Biochemist: This site on a DUF2969 domain-containing protein from Vagococcus mixes hydrophobic side chains with acidic ones across strands and helices. How does a nanobody cover the greasy parts without stranding charges away from water?

The target sequence is: MAKNKDIEVTINEKQVQTAGETHIHHELMIGKKVIGTIEEQGNQKFVAVINDQESFPVKSFDEGYEVVIRHWNLFQ

The starting nanobody is: DVQLVESGGGLVQPGGSLRLSCAASGFTSSIDLLGWFRQAPGKEREFIGAILLKGGHKFYAVSVKGRFTISRDNSKNTLYLQMNSLRPEDTAVYYCAANEDSGSPLRRDYDYWGQGTLVTVSS

Predicted starting complex, target first:
């Protein structure tokens, strides 16, 4: 077995209504727990959201993933 | 040009395992997302899992959680899907896909698709 077992991240897509518009949110999950979301802003811009409160603009999905995972690792 | 060729499909019994391969050629430096999808007869194409090449991060659909594993070999031109604990509902044509530039691994409009390999899980 690997020394630090790969954390299995699952991902789900949700449509969310904000200010009368439909937006796509990507929920990142470990088990059944949503550990963060990555919101598409259009024009290849994204926002990583932690605890439904903190927002981090990012330039790519990969950067958003790293923000979410880093925050998860700090509090586990 | 980018080409993706899946192989390794076949007939397998429930509870069995199968390893799919996706041989890739013609990749440009802008390819940064590789994914696996499947499509059962009469159903929409379903996301299975993907890997982001820059960070090596992997994502899986809930439906395959704990059963399927994505990997790449040292040659860097082959993507694998290890499928364990197979069930009849895993019967589908499995597709490899690649995308340029960052984006959601669940996107349905990947830039490049293979022709698929059939997996049948049956007694």
């Amino acid at each position: 077995m690997a020394k630090n077992k790969d954390i299995e991240v699952t991902i789900n897509e949700k449509q969310v209504q904000t200010a009368g518009e439909t937006h796509i949110h990507h929920e990142l999950m470990i088990g059944k727990k949503v550990i963060g979301t990555i919101e598409e802003q259009g024009n290849q811009k994204f926002v990583a959201v932690i605890n439904d409160q903190e927002s981090f603009p990012v330039k790519s999905f990969d950067e958003g993933y790293e923000v979410v995972i880093r925050h998860w690792n700090l509090f586990q | 040009d980018v080409q993706l060729v899946e192989s390794g499909g076949g007939l397998v019994q429930p509870g069995g395992s199968l390893r799919l391969s996706c041989a890739a050629s013609g990749f440009t430096s802008s390819i940064d997302l590789l994914g696996w999808f499947r499509q059962a007869p009469g159903k929409e194409r379903e996301f299975i899992g993907a890997i982001l090449l820059k960070g090596g991060h992997k994502f899986y659909a809930v439906s395959v959680k704990g059963r399927f594993t994505i990997s790449r070999d040292n040659s860097k031109n082959t993507l694998y899907l290890q499928m364990n604990s197979l069930r009849p509902e895993d019967t589908a044509v499995y597709y490899c896909a690649a995308n340029e530039d960052s984006g959601s691994p669940l996107r349905r409009d990947y830039d490049y698709w293979g022709q698929g390999t059939l997996v049948t899980v049956s007694s």

Structural biologist: Every structure here, like every gain, loss or tie, is a computational estimate rather than a measurement. Numbering is sequential along each chain, not by antibody convention. Initially, the binder uses CDR2, CDR3 and framework residues, with its Tyr60 pairing backbone to backbone with target Val9 and Ile11.

Biochemist: In CDR3, Gly103 only grazes target Phe46 and Phe61. Is the binder worse after Gly103 to Pro?

Structural biologist: Yes, it is predicted to bind worse, and no reliable pose emerges. Proline restricts the backbone and lacks an amide hydrogen, either of which might matter. The starting design remains our baseline, the best so far.

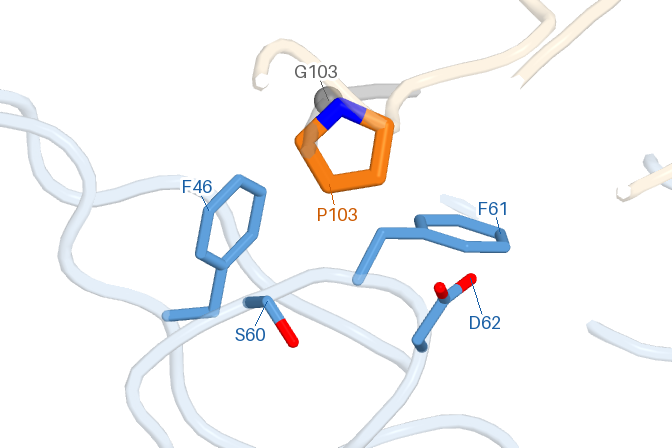
Binder Gly103 to Pro, with the old residue gray, the new one orange, and target Phe46, Phe61 and Asp62 blue. Each close-up shows one of several predicted models, with close polar atoms joined by dashes; the text counts only contacts that most of the models share.

Biochemist: CDR2's Lys58 just brushes target Asp6 and Val9. Where does a mutant combining Lys58 to Arg with Gly103 to Phe stand against the baseline?

Structural biologist: Ahead in predicted binding, so both changes stay. The pose shifts: Arg58 pairs its backbone with target Ile7 and Val9 and rests against Glu8, while Phe103 meets target Tyr65 and hydrogen-bonds through its backbone to Asp62. Binder Val62 now pairs with target Ile11, and binder His57 switches its hydrogen bond from target Glu66 to Tyr65, though binder Phe47 and Leu52 lose packing. Longer strand pairing may explain the gain, but neither change can be credited alone.

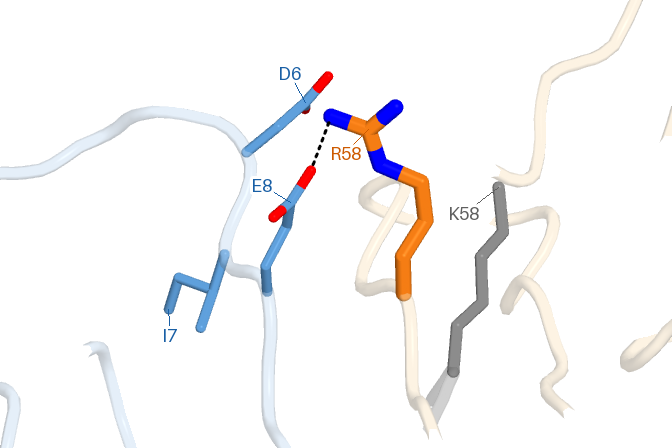
Binder Lys58 to Arg, with target Asp6, Ile7 and Glu8.

Biochemist: Gly55 in CDR2 hardly reaches target Asp6. Tell me whether Gly55 to Lys gains or loses affinity.

Structural biologist: It gains predicted affinity and joins the baseline. Lys55 forms a salt bridge with target Glu66, and binder His57 adds a hydrogen bond to the backbone of target Asn4. A long, positive side chain plausibly suits this acidic helix surface.

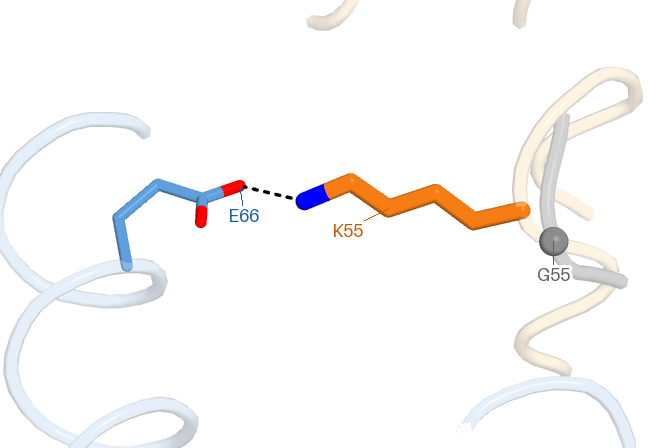
Binder Gly55 to Lys, with target Glu66.

Biochemist: Asn99 in CDR3 has no lasting contact with the target. How would binding shift with Asn99 to Lys?

Structural biologist: By the predictions, it would probably not shift, so Asn99 stays. Lysine finds no steady partner either, which suggests that positive charge does little without an acid in reach.

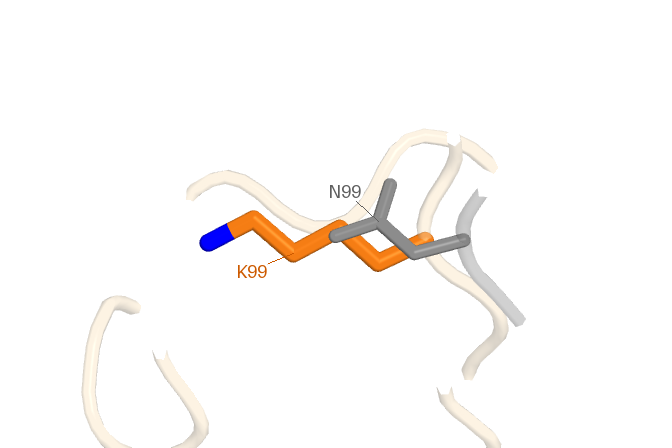
Binder Asn99 to Lys, with no target residue near enough to draw.

Biochemist: CDR2's Phe59 lies against target Val9, Ile11 and Tyr65. Does Phe59 to Tyr cost us anything?

Structural biologist: Yes, a great deal of predicted binding is lost, so we keep Phe59. The mutant cannot be placed with confidence. My inference is that this hydrophobic patch has no room or hydrogen-bond partner for the added hydroxyl.

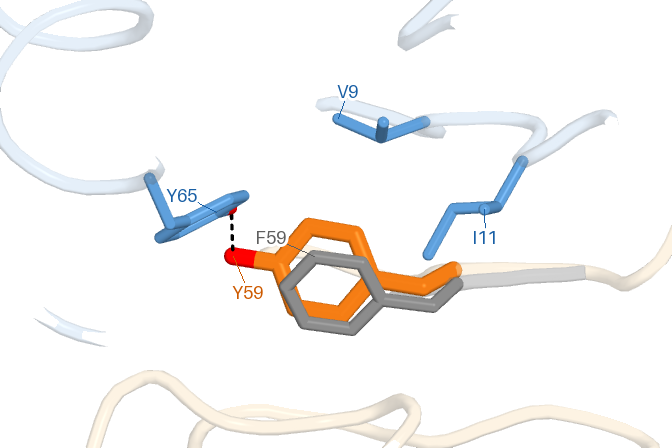
Binder Phe59 to Tyr, with target Val9, Ile11 and Tyr65.

Biochemist: In the baseline, Arg58 pairs with target Ile7 and Val9, and both packs against and salt-bridges target Glu8. Does Arg58 to Phe weaken the interaction?

Structural biologist: No, the modelled interaction is essentially unaffected, and Arg58 stays. Phenylalanine preserves the backbone pairing and lies against target Asp6 and Glu8. Binder Gly56 gains backbone pairing with target Ile7, while binder His57 loses its bond to target Asn4. The salt bridge appears replaceable when other contacts compensate.

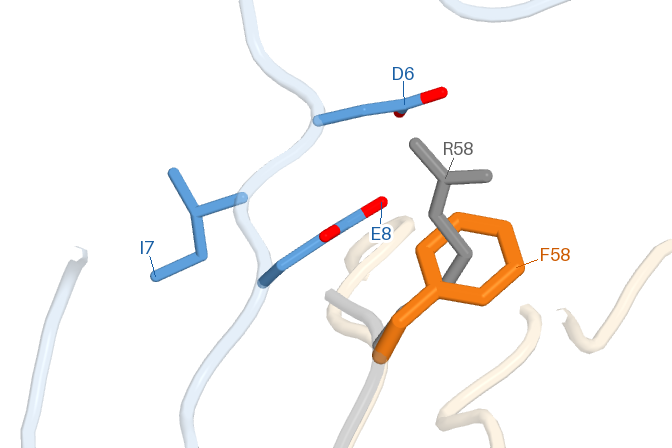
Binder Arg58 to Phe, with target Asp6, Ile7 and Glu8.

Biochemist: Ser102 in CDR3 only skims target Asp62. Is the binder worse than the baseline after Ser102 to Tyr?

Structural biologist: No, it is predicted to bind about the same, so serine remains. The ring settles against target Asp62, but that extra contact apparently earns little.

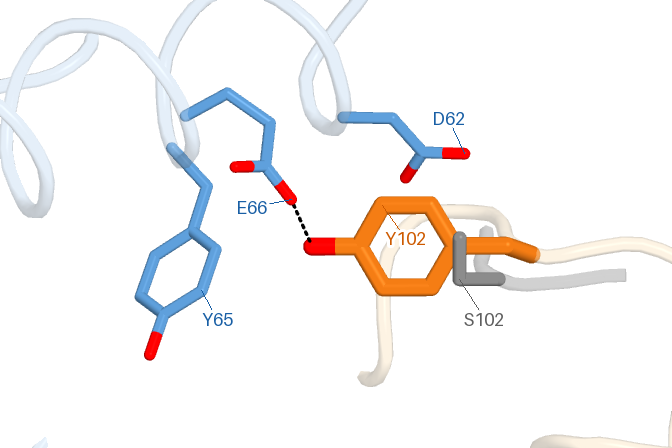
Binder Ser102 to Tyr, with target Asp62, Tyr65 and Glu66.

Biochemist: Binder Arg58 holds target Ile7, Glu8 and Val9, while binder Phe103 now both leans on and hydrogen-bonds to target Asp62. Where does Arg58 to Asn together with Phe103 to Asp stand?

Structural biologist: Behind the baseline in computed binding, so neither is kept. Asn58 retains the backbone pairing but loses target Glu8, Asp103 scarcely meets target Asp62, and binder His57 loses its bond to target Asn4. Reduced packing and repulsion between acids could both contribute, but the two changes cannot be separated.

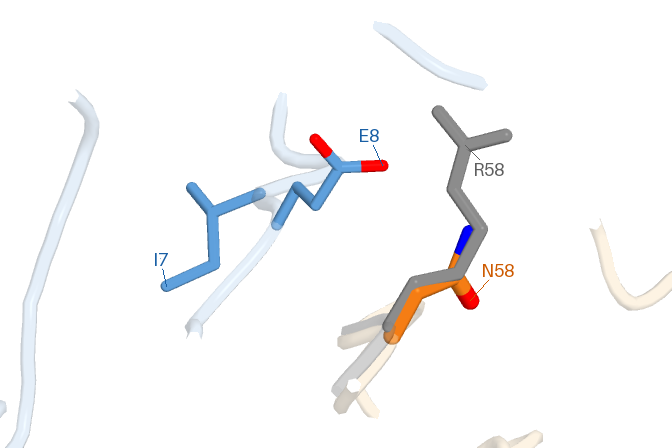
Binder Arg58 to Asn, with target Ile7 and Glu8.

Biochemist: CDR2's His57 sits against target Ile7 and Tyr65, hydrogen-bonding to that tyrosine and the backbone of target Asn4. Its neighbour Arg58 runs along target Ile7 to Val9. How would binding shift with His57 to Gln plus Arg58 to Tyr?

Structural biologist: It is expected to weaken greatly, and the baseline stands. There is no dependable pose to inspect. Since position 58 tolerates phenylalanine, I suspect the loss of histidine's combined packing and hydrogen bonding, although this mutant does not isolate it.

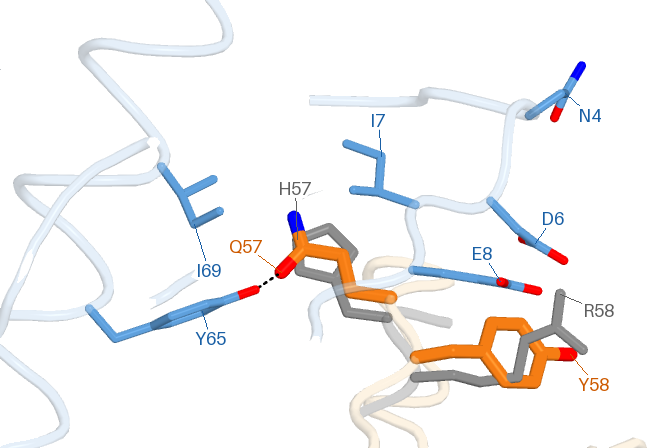
Binder His57 to Gln and Arg58 to Tyr, with target Asn4, Ile7, Glu8 and Tyr65.

Biochemist: Leu106 in CDR3 rests on target Ile11 and His26. Does Leu106 to Ile cost any binding?

Structural biologist: No cost; predicted binding holds, and the baseline is unchanged. Isoleucine touches the same residues, so the exact branching seems unimportant here.

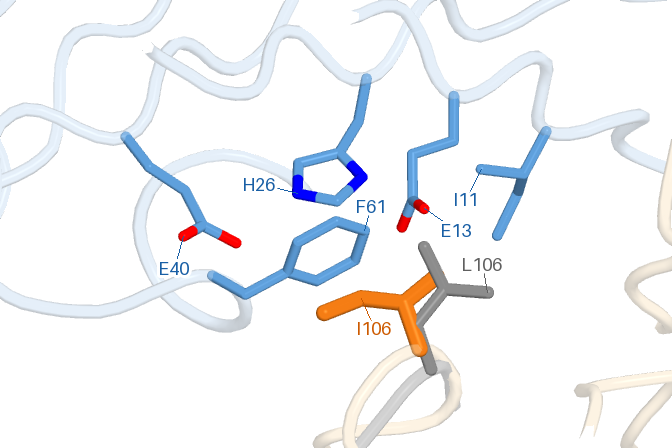
Binder Leu106 to Ile, with target Ile11, His26 and Phe61.

Biochemist: Does Leu106 to Lys, putting a charge at that same contact with target Ile11 and His26, weaken the interaction?

Structural biologist: No, the modelled interaction tightens, and Lys106 enters the baseline. It trades leucine's packing for a salt bridge with target Glu40. Binder Phe103 moves its packing from target Asp62 to Ile11, and binder Ser102 settles against that aspartate. Binder His57 and Ser104 lose packing against target Tyr65 and Phe61, respectively. Reaching an acid, which neither leucine nor isoleucine can pair with, probably supplies the advantage.

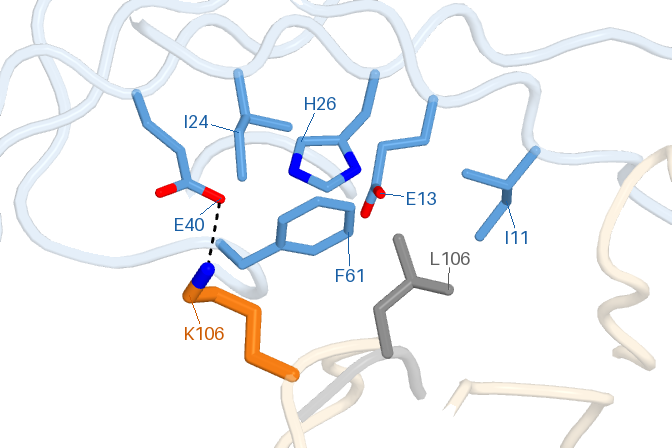
Binder Leu106 to Lys, with target Ile11, Glu13, His26 and Glu40.

Biochemist: Binder Arg58 still pairs with target Ile7 and Val9 and lies against Glu8. Tell me whether Arg58 to Ser gains or loses affinity.

Structural biologist: It loses much of its predicted affinity and has no trustworthy pose, so arginine stays. Serine could in principle make the same backbone bonds. Given that phenylalanine serves as well as arginine, a large side chain may be needed to support the pairing by covering target Glu8.

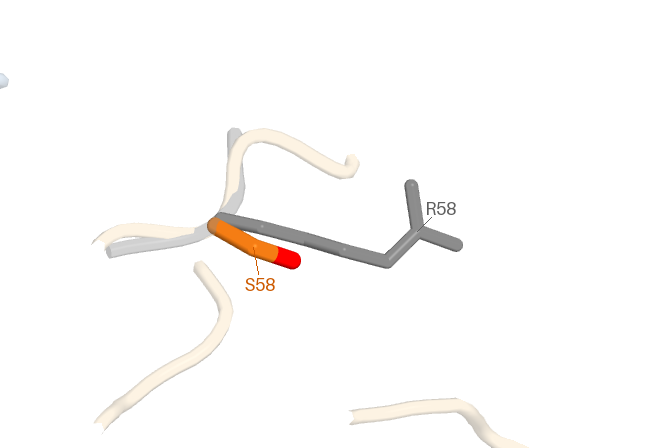
Binder Arg58 to Ser, with the old binder laid onto the new pose and no target residue near enough to draw.

Biochemist: Gly56 in CDR2 lightly brushes target Lys5 and Ile7. How would binding shift with Gly56 to Asp?

Structural biologist: The predictions say it would weaken sharply, so glycine stays. With the pose uncertain, contacts cannot explain this. The loop may need glycine's small size or unusual backbone angles.

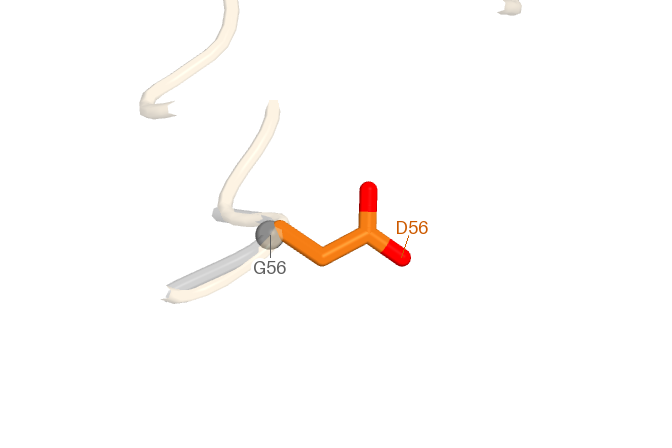
Binder Gly56 to Asp, with the old binder laid onto the new pose and target Asn4 shown.

Biochemist: CDR3's Pro105 sits against target Phe61. Does Pro105 to Glu cost us anything?

Structural biologist: Yes, the computed loss of binding is large, and proline is retained. Glu105 touches and hydrogen-bonds to target His26 but lies close to the like charge of target Glu13. Binder Lys106 gains a salt bridge to that same acid, yet repulsion and the lost proline contact probably outweigh the new bonds.

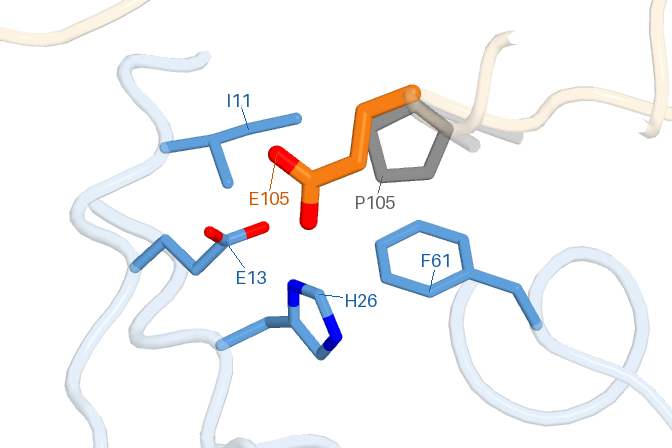
Binder Pro105 to Glu, with target Glu13, His26 and Phe61.

Biochemist: Binder Ser102 now rests against target Asp62. Does Ser102 to Glu weaken the interaction?

Structural biologist: Yes, it is predicted to weaken it severely, so serine stays. No convincing pose emerges. Because bulky tyrosine is tolerated on an earlier baseline, repulsion from target Asp62 seems a likelier cause than size.

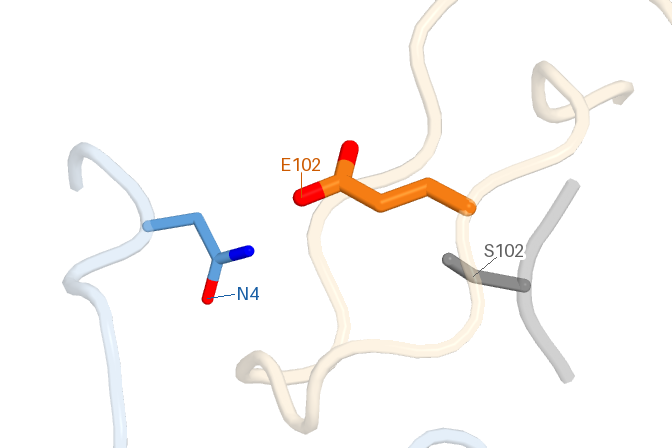
Binder Ser102 to Glu, with the old binder laid onto the new pose and target Asn4 shown.

Biochemist: Pro105 to Leu replaces the binder's ring against target Phe61 with another hydrophobic side chain. Is that mutant a worse binder than the baseline?

Structural biologist: Yes, it is predicted to bind far worse, and Pro105 stays. Leucine makes no sustained contact with the target. Taken with glutamate's result, this suggests that proline shapes the loop in a way hydrophobicity alone cannot.

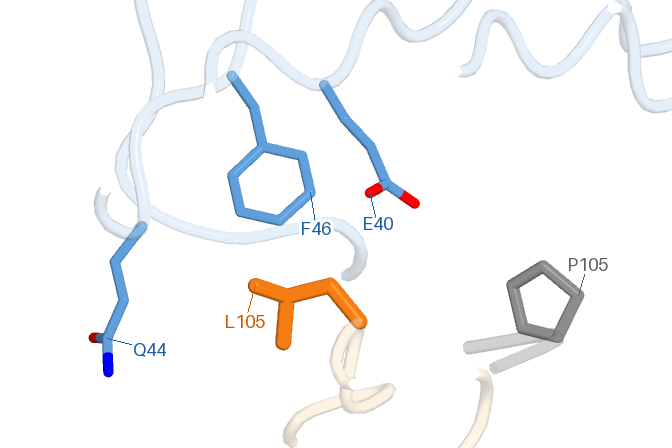
Binder Pro105 to Leu, with target Glu40, Gln44 and Phe46.

Biochemist: Which design comes out best overall?

Structural biologist: The one carrying Gly55 to Lys, Lys58 to Arg, Gly103 to Phe and Leu106 to Lys. It is predicted to bind far better than the start, with a confidently modelled interface.

Its sequence is: DVQLVESGGGLVQPGGSLRLSCAASGFTSSIDLLGWFRQAPGKEREFIGAILLKKGHRFYAVSVKGRFTISRDNSKNTLYLQMNSLRPEDTAVYYCAANEDSFSPKRRDYDYWGQGTLVTVSS

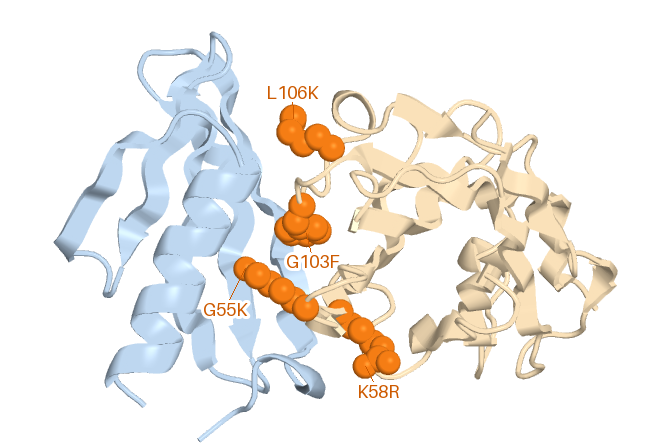
The whole final complex, with the target pale blue, the binder pale orange and side chains that differ from the start as orange spheres.

Biochemist: So what does this target want from a binder?

Structural biologist: The predictions favor backbone pairing from binder positions 58, 60 and 62 to target Ile7, Val9 and Ile11, with a large side chain such as arginine or phenylalanine at 58. Alongside, they favor binder Phe59 on the hydrophobic patch, glycine at 56, and probably histidine at 57. In CDR3, they favor Pro105 against target Phe61. Binder Phe103 covers target Ile11 and Phe61, though its separate contribution is unresolved. Around this core, lysines at binder positions 55 and 106 are favored where they reach target Glu66 and Glu40, whereas one at 99 adds nothing evident.

In the binder, the predictions argue against acids at 56, 102, 105 and possibly 103, a hydroxyl on the ring at 59, serine at 58, and even leucine in place of Pro105.